The target is a YjbQ family protein.

Target sequence: MFEVIKLQTQHNRAIDVTPKIKEIIAGAGVTDGILTVSIPHTDAGLVIHSFWDPKGWDDSMEEIRRAFPSKVDYEQRTNNAHEAAAHSKAAFVGNVMSLIIKDGELLFGNSQGILFCEFNGPKNDREVHVNIM

Starting nanobody, numbered sequentially along its chain: QVKLEESGGGLVQAGGSLRLSCAASGSTSSLYVVGWFRQAPGKEREFVADINLYTDSTYYADSVKGRFTIYRDNYKNTVYLQMNSLKPEDTAVYYCNALDYREFKLYWGQGTQVTVSS

In silico complex, binder last:
Amino acid sequence: MFEVIKLQTQHNRAIDVTPKIKEIIAGAGVTDGILTVSIPHTDAGLVIHSFWDPKGWDDSMEEIRRAFPSKVDYEQRTNNAHEAAAHSKAAFVGNVMSLIIKDGELLFGNSQGILFCEFNGPKNDREVHVNIM
Amino acid sequence: QVKLEESGGGLVQAGGSLRLSCAASGSTSSLYVVGWFRQAPGKEREFVADINLYTDSTYYADSVKGRFTIYRDNYKNTVYLQMNSLKPEDTAVYYCNALDYREFKLYWGQGTQVTVSS
Repeated sequence: MFEVIKLQTQHNRAIDVTPKIKEIIAGAGVTDGILTVSIPHTDAGLVIHSFWDPKGWDDSMEEIRRAFPSKVDYEQRTNNAHEAAAHSKAAFVGNVMSLIIKDGELLFGNSQGILFCEFNGPKNDREVHVNIM
Repeated sequence: QVKLEESGGGLVQAGGSLRLSCAASGSTSSLYVVGWFRQAPGKEREFVADINLYTDSTYYADSVKGRFTIYRDNYKNTVYLQMNSLKPEDTAVYYCNALDYREFKLYWGQGTQVTVSS
């Protein structure tokens, strides 16, 4: 089972993709299995994050920005320090995850969710690839 | 189904102030982030500031930090950009955008011209 979530994104903001992934699982009719989520982007990332307080998403995005500041003199050949920092953020955050489906649901703790983190943007053509086995 | 309309642009002398407005209409209940961008002739569109409508978290480009303030009106679907200490380098068309978290869609306004004279 392979599905693509298409999304448009804002500069340096995260999007909750959990509800759409749950819809895909329900539509697949899978009771037990493995879900793989990946993104084909070098300037965005995927994370599992606490959903108890959405302000935590903004806090985490800010901490990532502080760890990989645009003011650092990067050696890469891009003309944009923001884009260079986005590549570094994406490399450390990661672009793929595997999750367990049990009894037709993601085997998640109560406050877990899946964020698409835009480290560049805005972008019109972002994709989240979802595979269920 | 979201329409964004900018207003408040114009001609101002260096050191002056302007306040831009971004008014949202239509199906606005899922709007999450509203941002301001600007584009000078022959240049790429660049980020200026944004605000998360649920957390009030704001971000500013380094070039405008301390001079510009983004905020919203709690009684209207309107986001403001207060621009103080304007410089000729701030001359651009200013666009607002808004991200809808349910549709995963980004809406853009048509832009408003800001011209800062020496």

All structures and binding effects described here are predictions, not measurements.

## Mutant 1: position 106

The first substitution is L to Y at position 106, in the binder's CDR3. The leucine rests against target P122, and its backbone hydrogen-bonds to target Q8. Taken alone, this mutant is predicted to bind far less tightly than the starting design, which remains the baseline. No reliable binding orientation emerges, so the cause is uncertain, but the aromatic ring may fit poorly in the leucine's place.

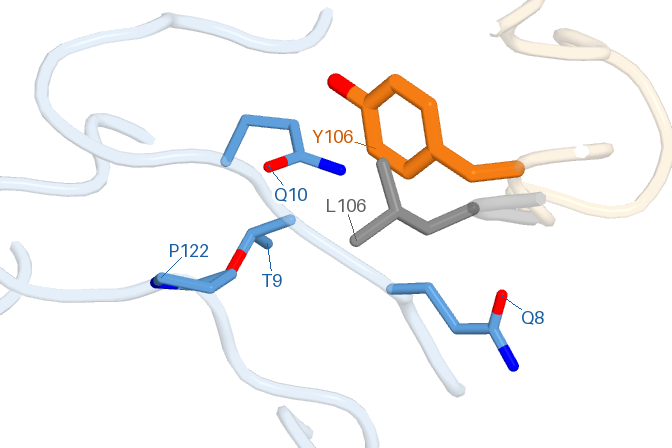
L to Y at position 106 near target Q8 and P122, with the old side chain gray, the new one orange and target residues blue. Dashes in these pictures mark polar contacts in a single prediction; a bond that most other predictions lack is treated as absent in the text.

## Mutant 2: position 101

The substitution Y to Q at position 101 replaces a CDR3 tyrosine that makes no consistent contact with the target. With glutamine here, predicted affinity rises, and the mutant becomes the baseline. Q101 only grazes target D16, while binder Y32 gains packing against target A14. The benefit may be indirect, with removal of an unused ring letting neighboring loops settle.

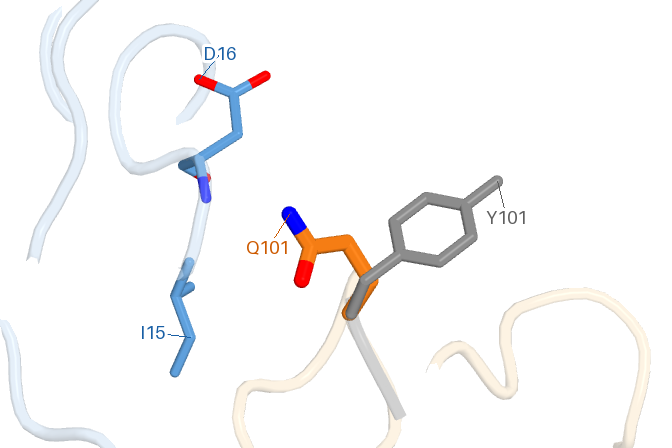
Y to Q at position 101, beside target I15 and D16.

## Mutant 3: positions 55 and 105

This mutant combines T to D at position 55 with K to Y at position 105. In CDR2, T55 lies against target P54 and K55 and hydrogen-bonds to target D58; binder K105 just brushes target Q8. In the prediction, the pair appears to compromise binding and is dropped.

Y105 packs against target Q8, but D55 keeps only the contact with target K55. Binder Y32 shifts from target A14 to D58, and binder S57 loses its backbone bond to target R13. Repulsion between D55 and target D58 is plausible, though neither substitution is tested alone.

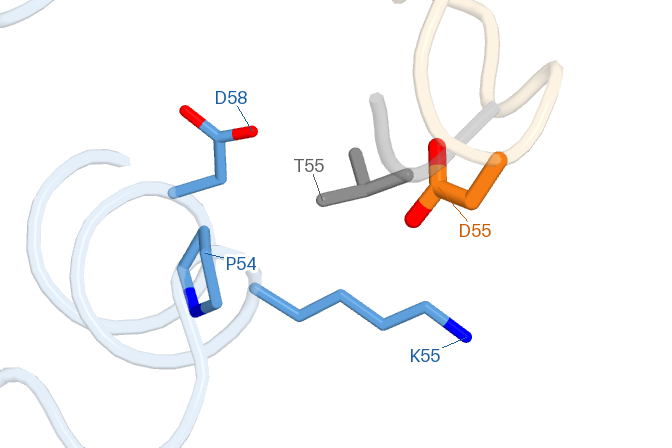
T to D at position 55, with target P54, K55 and D58.

## Mutant 4: positions 55 and 59

Here T to K at position 55 accompanies Y to F at position 59. The threonine bonds to target D58, and the tyrosine leans on target R65. Relative to the baseline, predicted binding deteriorates sharply.

The new lysine bonds to the backbone of target K55 but gives up target P54 and D58, while F59 lies against target R13 and E62. Losing the threonine's hydrogen bond may matter, although removing the tyrosine's hydroxyl could also contribute.

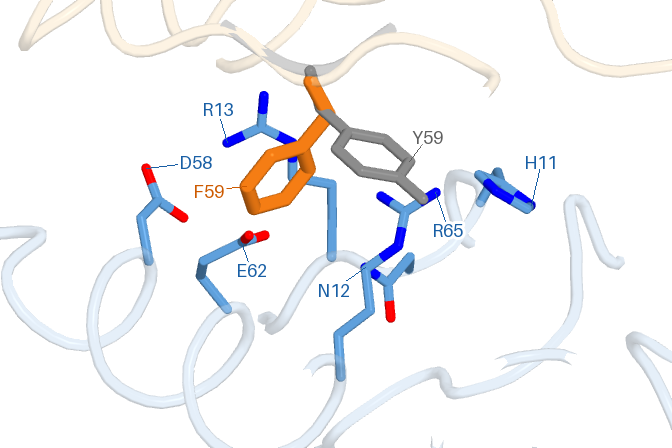
Y to F at position 59, among target R13, E62 and R65.

## Mutant 5: positions 57 and 97

The substitutions are S to K at position 57 and N to H at position 97. S57 touches target D58 and bonds through its backbone to target R13; N97 hydrogen-bonds to target Q10. Modelled binding after these changes is much weaker, with no dependable placement of the binder. Lysine may be unwelcome beside the positive R13, or histidine may fail to reproduce the bond to Q10.

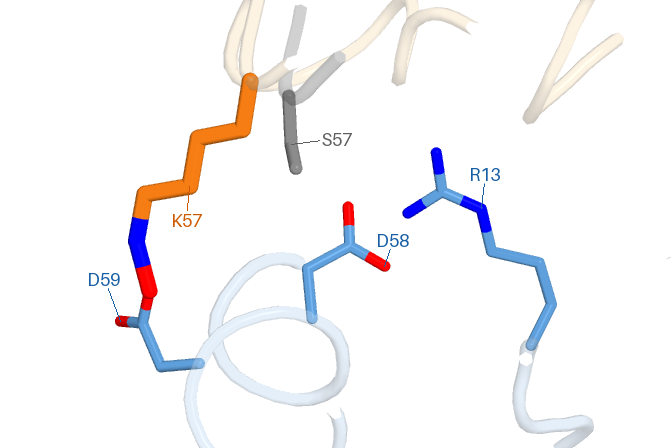
S to K at position 57, near target R13, D58 and D59.

## Mutant 6: positions 50 and 106

This mutant pairs D to R at position 50 with L to A at position 106. D50 forms a salt bridge with target R13, and L106 contacts target Q8 and P122. The prediction places the mutant far below the baseline and yields no trustworthy complex. Arginine would turn a charge attraction into repulsion, and alanine would remove most of the leucine's packing surface. Either could account for the loss.

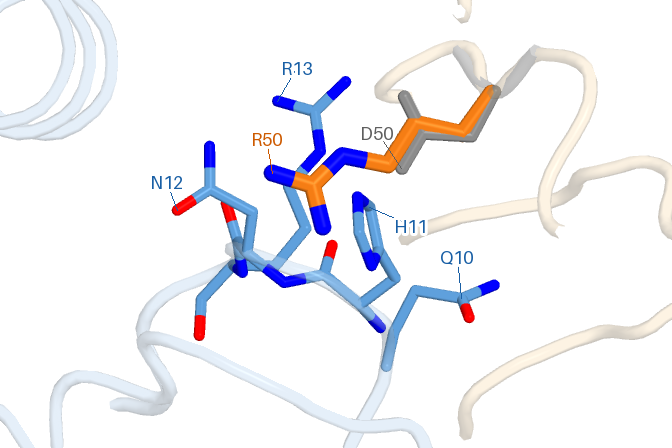
D to R at position 50, overlaid on the earlier design's pose, with target Q10, H11, N12 and R13.

## Mutant 7: positions 55 and 106

T to D at position 55 returns, now with L to F at position 106. The old residues touch separate target patches, T55 around D58 and L106 at Q8 and P122. This mutant is expected to bind far less tightly than the baseline. Its contacts cannot be assigned with confidence, but it repeats two suspect features: an acid beside target D58 and a ring at binder position 106.

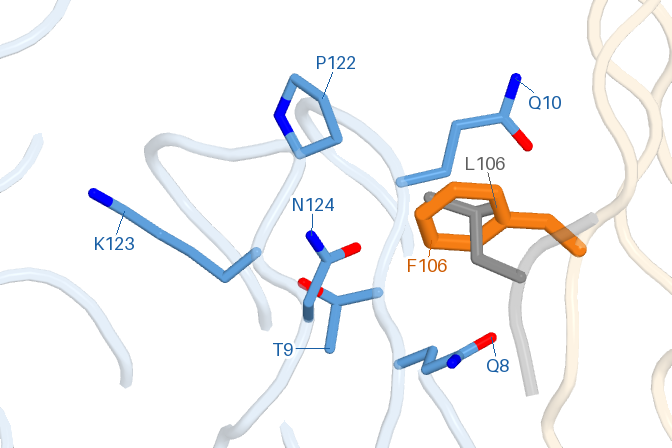
L to F at position 106, near target Q8, P122 and N124.

## Mutant 8: positions 99 and 106

Two CDR3 leucines change, L to M at position 99 and L to A at position 106. The first lies against target Q10 and I15, the second against target Q8 and P122. Should the binder carry both, its affinity is predicted to fall steeply. The binder finds no well-defined position. A more flexible side chain and a much shorter one may loosen the loop's packing, though their effects cannot be separated.

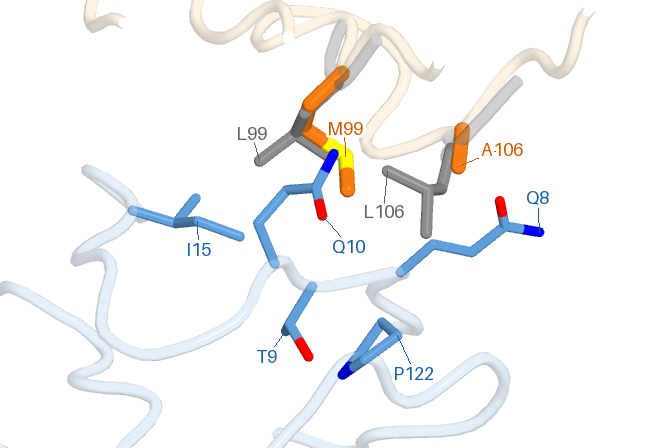
L to M at position 99 and L to A at position 106, with target Q8, Q10, I15 and P122.

## Mutant 9: positions 57 and 104

Next come S to H at position 57 and F to L at position 104. S57 contacts target R13 and D58. F104 covers target I5, L7, I15, V17 and K20, and shares a backbone hydrogen bond with target Q8. By the computation, the pair appears to boost binding, and both substitutions join Q101 in the baseline.

H57 keeps the serine's contacts and adds hydrogen bonds to target R13 and E62. L104 retains only target L7, K20 and the backbone bond, while binder Q101 now bonds to the backbone of target D16. Histidine can both donate and accept hydrogen bonds, which plausibly suits this site of mixed charge, but the credit belongs to the pair.

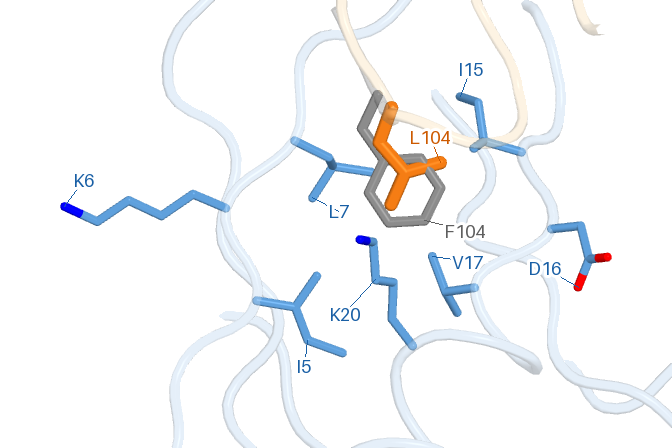
F to L at position 104, with target I5, L7, I15, V17 and K20.

## Mutant 10: positions 50 and 106

D to Y at position 50 is combined with L to F at position 106. In the new baseline, D50 still pairs with target R13, and L106 rests on target Q8. Against that baseline, computed binding deteriorates greatly, and no convincing arrangement of the complex appears. Tyrosine cannot supply the charge for a salt bridge, and the ring at position 106 probably adds to the difficulty.

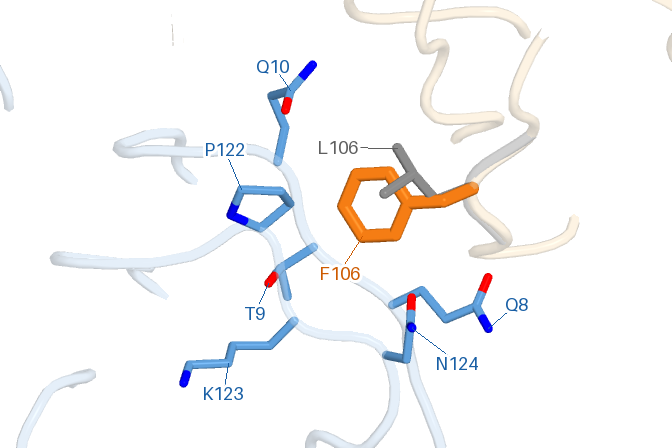
L to F at position 106, overlaid on the earlier design's pose, near target Q8, P122 and N124.

## Mutant 11: positions 104 and 106

The substitutions L to Q at position 104 and L to S at position 106 make two side chains polar. L104 touches target L7 and K20, and both leucines bond through their backbones to target Q8. Predicted binding afterward is far weaker, with the binder's placement unresolved. Although backbone bonds need no particular side chain, nonpolar packing may be what holds this stretch in position to form them.

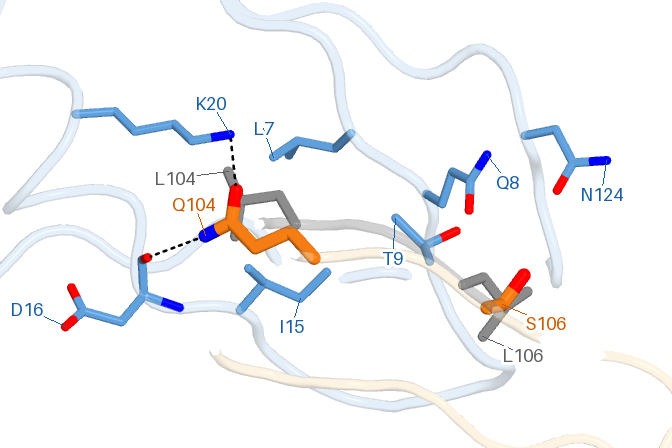
L to Q at position 104 and L to S at position 106, with target L7, Q8 and K20.

## Mutant 12: position 106

L to Y at position 106 is now made in the current baseline, where the leucine packs against and bonds to target Q8. Modelling places the mutant far below the baseline.

This time the contacts are interpretable. Y106 keeps its hold on target Q8, reaches target T9, K123 and N124, and bonds to the N124 backbone. However, binder F37 loses target Q10 and H11, and binder W108 loses target P122. The ring seems to gain its own contacts by displacing the nanobody's framework.

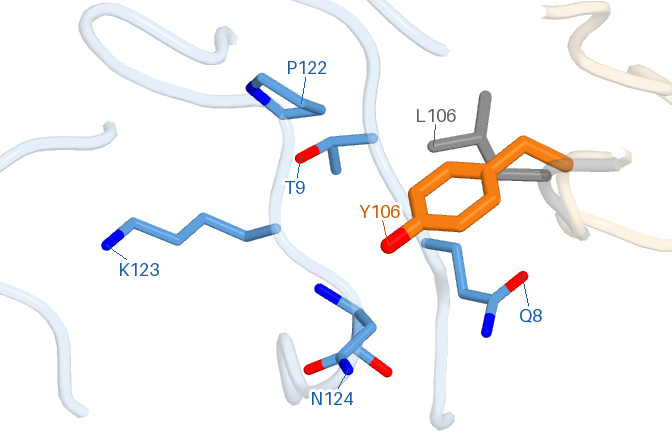
L to Y at position 106, with target Q8, T9, P122, K123 and N124.

## Mutant 13: position 33

V to I at position 33 enlarges a CDR1 residue that sits against target Q10 and R13. Taken alone, this mutant may well bind about as tightly as the baseline, according to the prediction, and it is not kept. I33 touches the same residues, while binder Y32 loses its packing against target A14. The extra carbon apparently fits without adding anything useful.

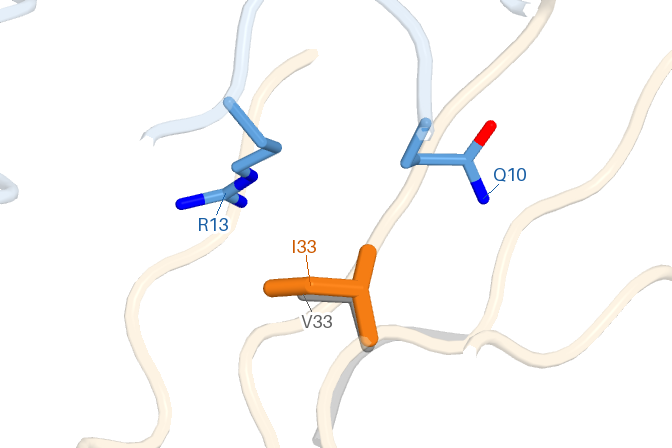
V to I at position 33, beside target Q10 and R13.

## Mutant 14: positions 55 and 97

This mutant carries T to I at position 55 and N to Q at position 97. The original residues hydrogen-bond to target D58 and Q10, respectively. With both substitutions, expected affinity falls a long way, and the complex is too uncertain to inspect. Isoleucine lacks the threonine's hydroxyl, and glutamine holds its amide farther out than asparagine, so either bond could be at risk.

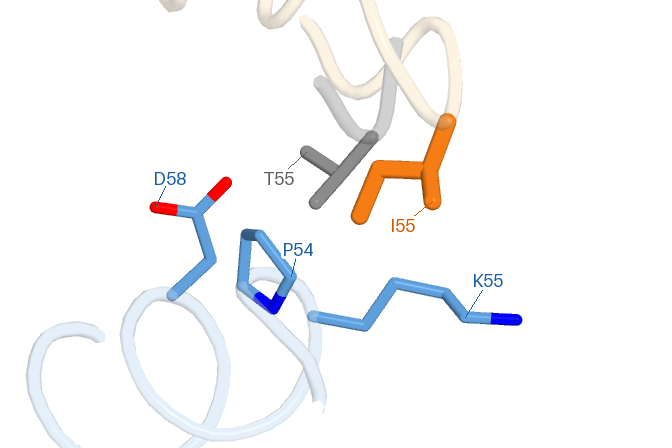
T to I at position 55, with target P54, K55 and D58.

## Mutant 15: position 105

K to I at position 105 replaces a lysine that only skims target Q8. In the model, the substitution appears neutral, and the baseline stands. I105 makes equally little contact, though neighboring L106 stops packing against target Q8. Exchanging a charged side chain for a nonpolar one to so little effect suggests a peripheral position.

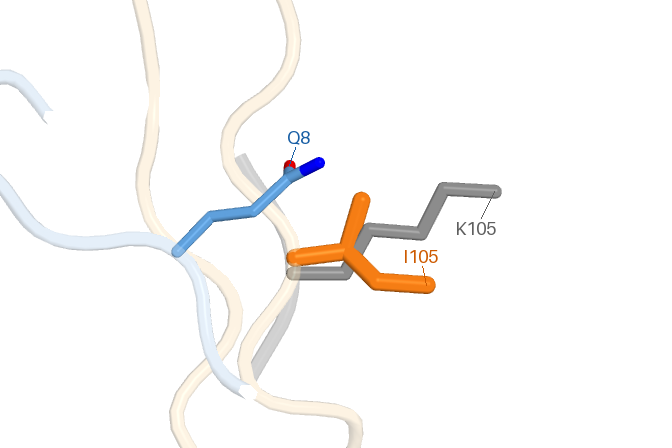
K to I at position 105, beside target Q8.

## Mutant 16: position 104

L to Y at position 104 restores a ring where the leucine touches target L7 and K20. Relative to the baseline, predicted binding is essentially unchanged, so leucine stays.

Y104 adds packing against target I5, I15 and V17 and bonds to the backbone of target D16, but binder Q101 loses its own contacts with D16. The gains and losses may cancel, as though the two side chains compete for one partner.

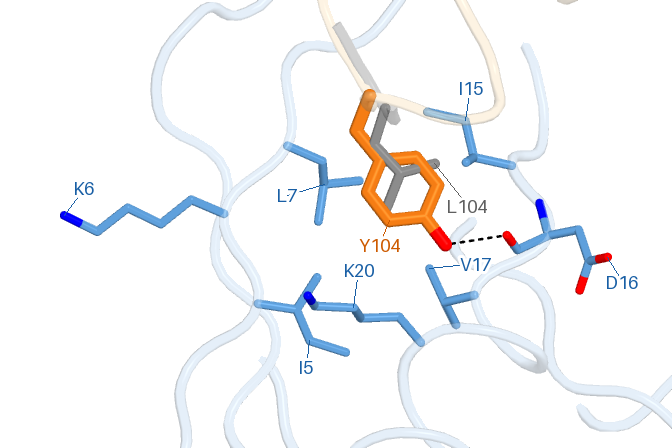
L to Y at position 104, with target I5, L7, I15, D16, V17 and K20.

## Mutant 17: positions 52 and 59

Two CDR2 residues change, N to S at position 52 and Y to Q at position 59. N52 hydrogen-bonds to target D58, and Y59 lies against target R65. Computed binding after these substitutions improves, and both enter the baseline.

S52 gives up the bond and scarcely reaches target R13, and binder F37 loses contact with target H11. Q59, however, bonds to target N12 and the H11 backbone while lying along R13. Its flexible amide probably suits this polar loop, although the serine's contribution is not isolated.

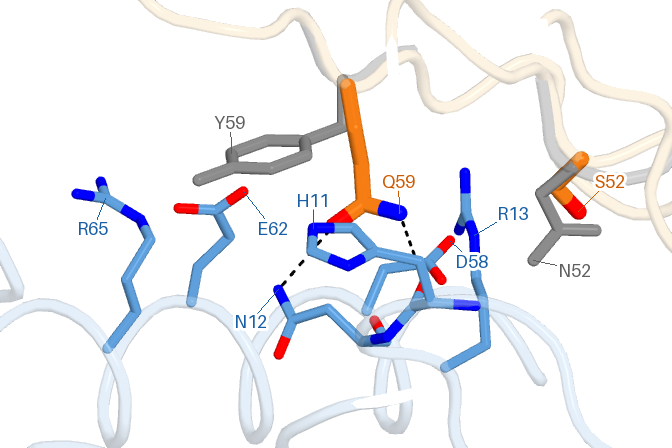
Y to Q at position 59 and N to S at position 52, with target H11, N12, R13, D58 and R65.

## Mutant 18: position 33

V to D at position 33 puts an acid where valine packs against target Q10 and R13. The prediction places this mutant below the baseline, so valine stays.

D33 hydrogen-bonds to target Q10 and forms a salt bridge with target R13, yet binder Y32 and Q101 lose packing against target A14 and D16, respectively. R13 already pairs with binder D50, so a second acid may not repay the cost of shedding its water.

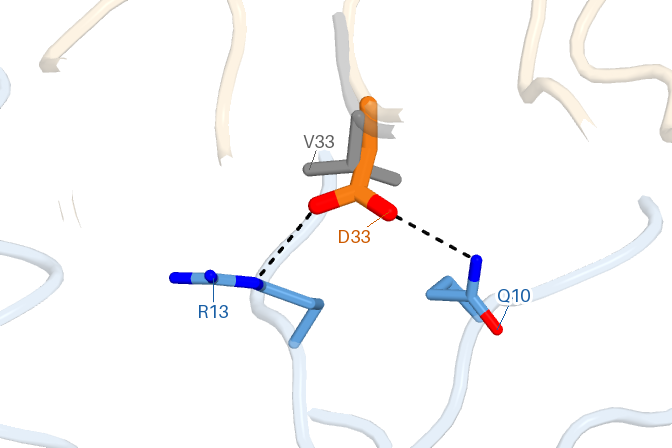
V to D at position 33, beside target Q10 and R13.

## What the target wants from a binder

The best design is mutant 17, predicted to bind far better than the starting nanobody. Its substituted residues are S52, H57, Q59, Q101 and L104.

Final sequence: QVKLEESGGGLVQAGGSLRLSCAASGSTSSLYVVGWFRQAPGKEREFVADISLYTDHTQYADSVKGRFTIYRDNYKNTVYLQMNSLKPEDTAVYYCNALDQRELKLYWGQGTQVTVSS

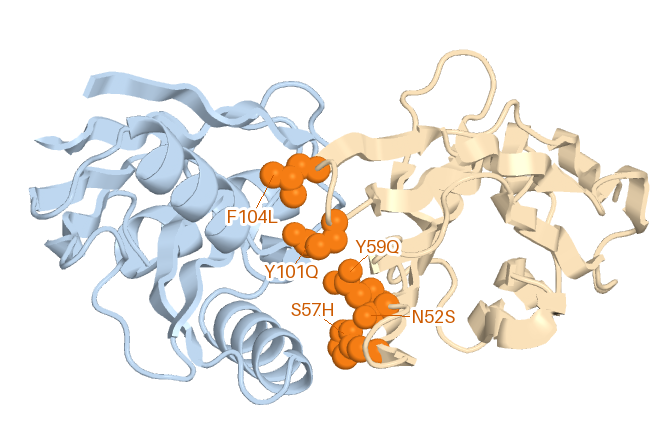
The final complex, with the target pale blue, the binder pale orange and side chains that differ from the start as orange spheres.

The predictions favor a polar CDR2 facing target H11 to R13 and the helix bearing D58 and E62. On the binder, this means an acid at position 50 for target R13, threonine at 55 for target D58, and versatile hydrogen-bonding side chains such as H57 and Q59. Nearby, the preferred design keeps a small nonpolar residue at 33, Y32 against target A14 and N97 bonded to target Q10.

In CDR3, the predictions favor glutamine at 101, beside target D16, and nonpolar packing at 99, 104 and 106. Position 104 accepts leucine or an aromatic ring, and 105 seems permissive. Position 106 is best left as leucine, which appears to leave room for framework F37 and W108 to reach the target. Every mutant that replaces it fares far worse, although only tyrosine is tested alone.

The predictions argue against a ring at 106 and an acid at 33. Less certainly, because the evidence comes from paired substitutions, they disfavor replacing D50, T55, N97 or L99, placing lysine at 57, or making 104 and 106 polar. A new contact is worth judging together with whatever it displaces elsewhere in the interface.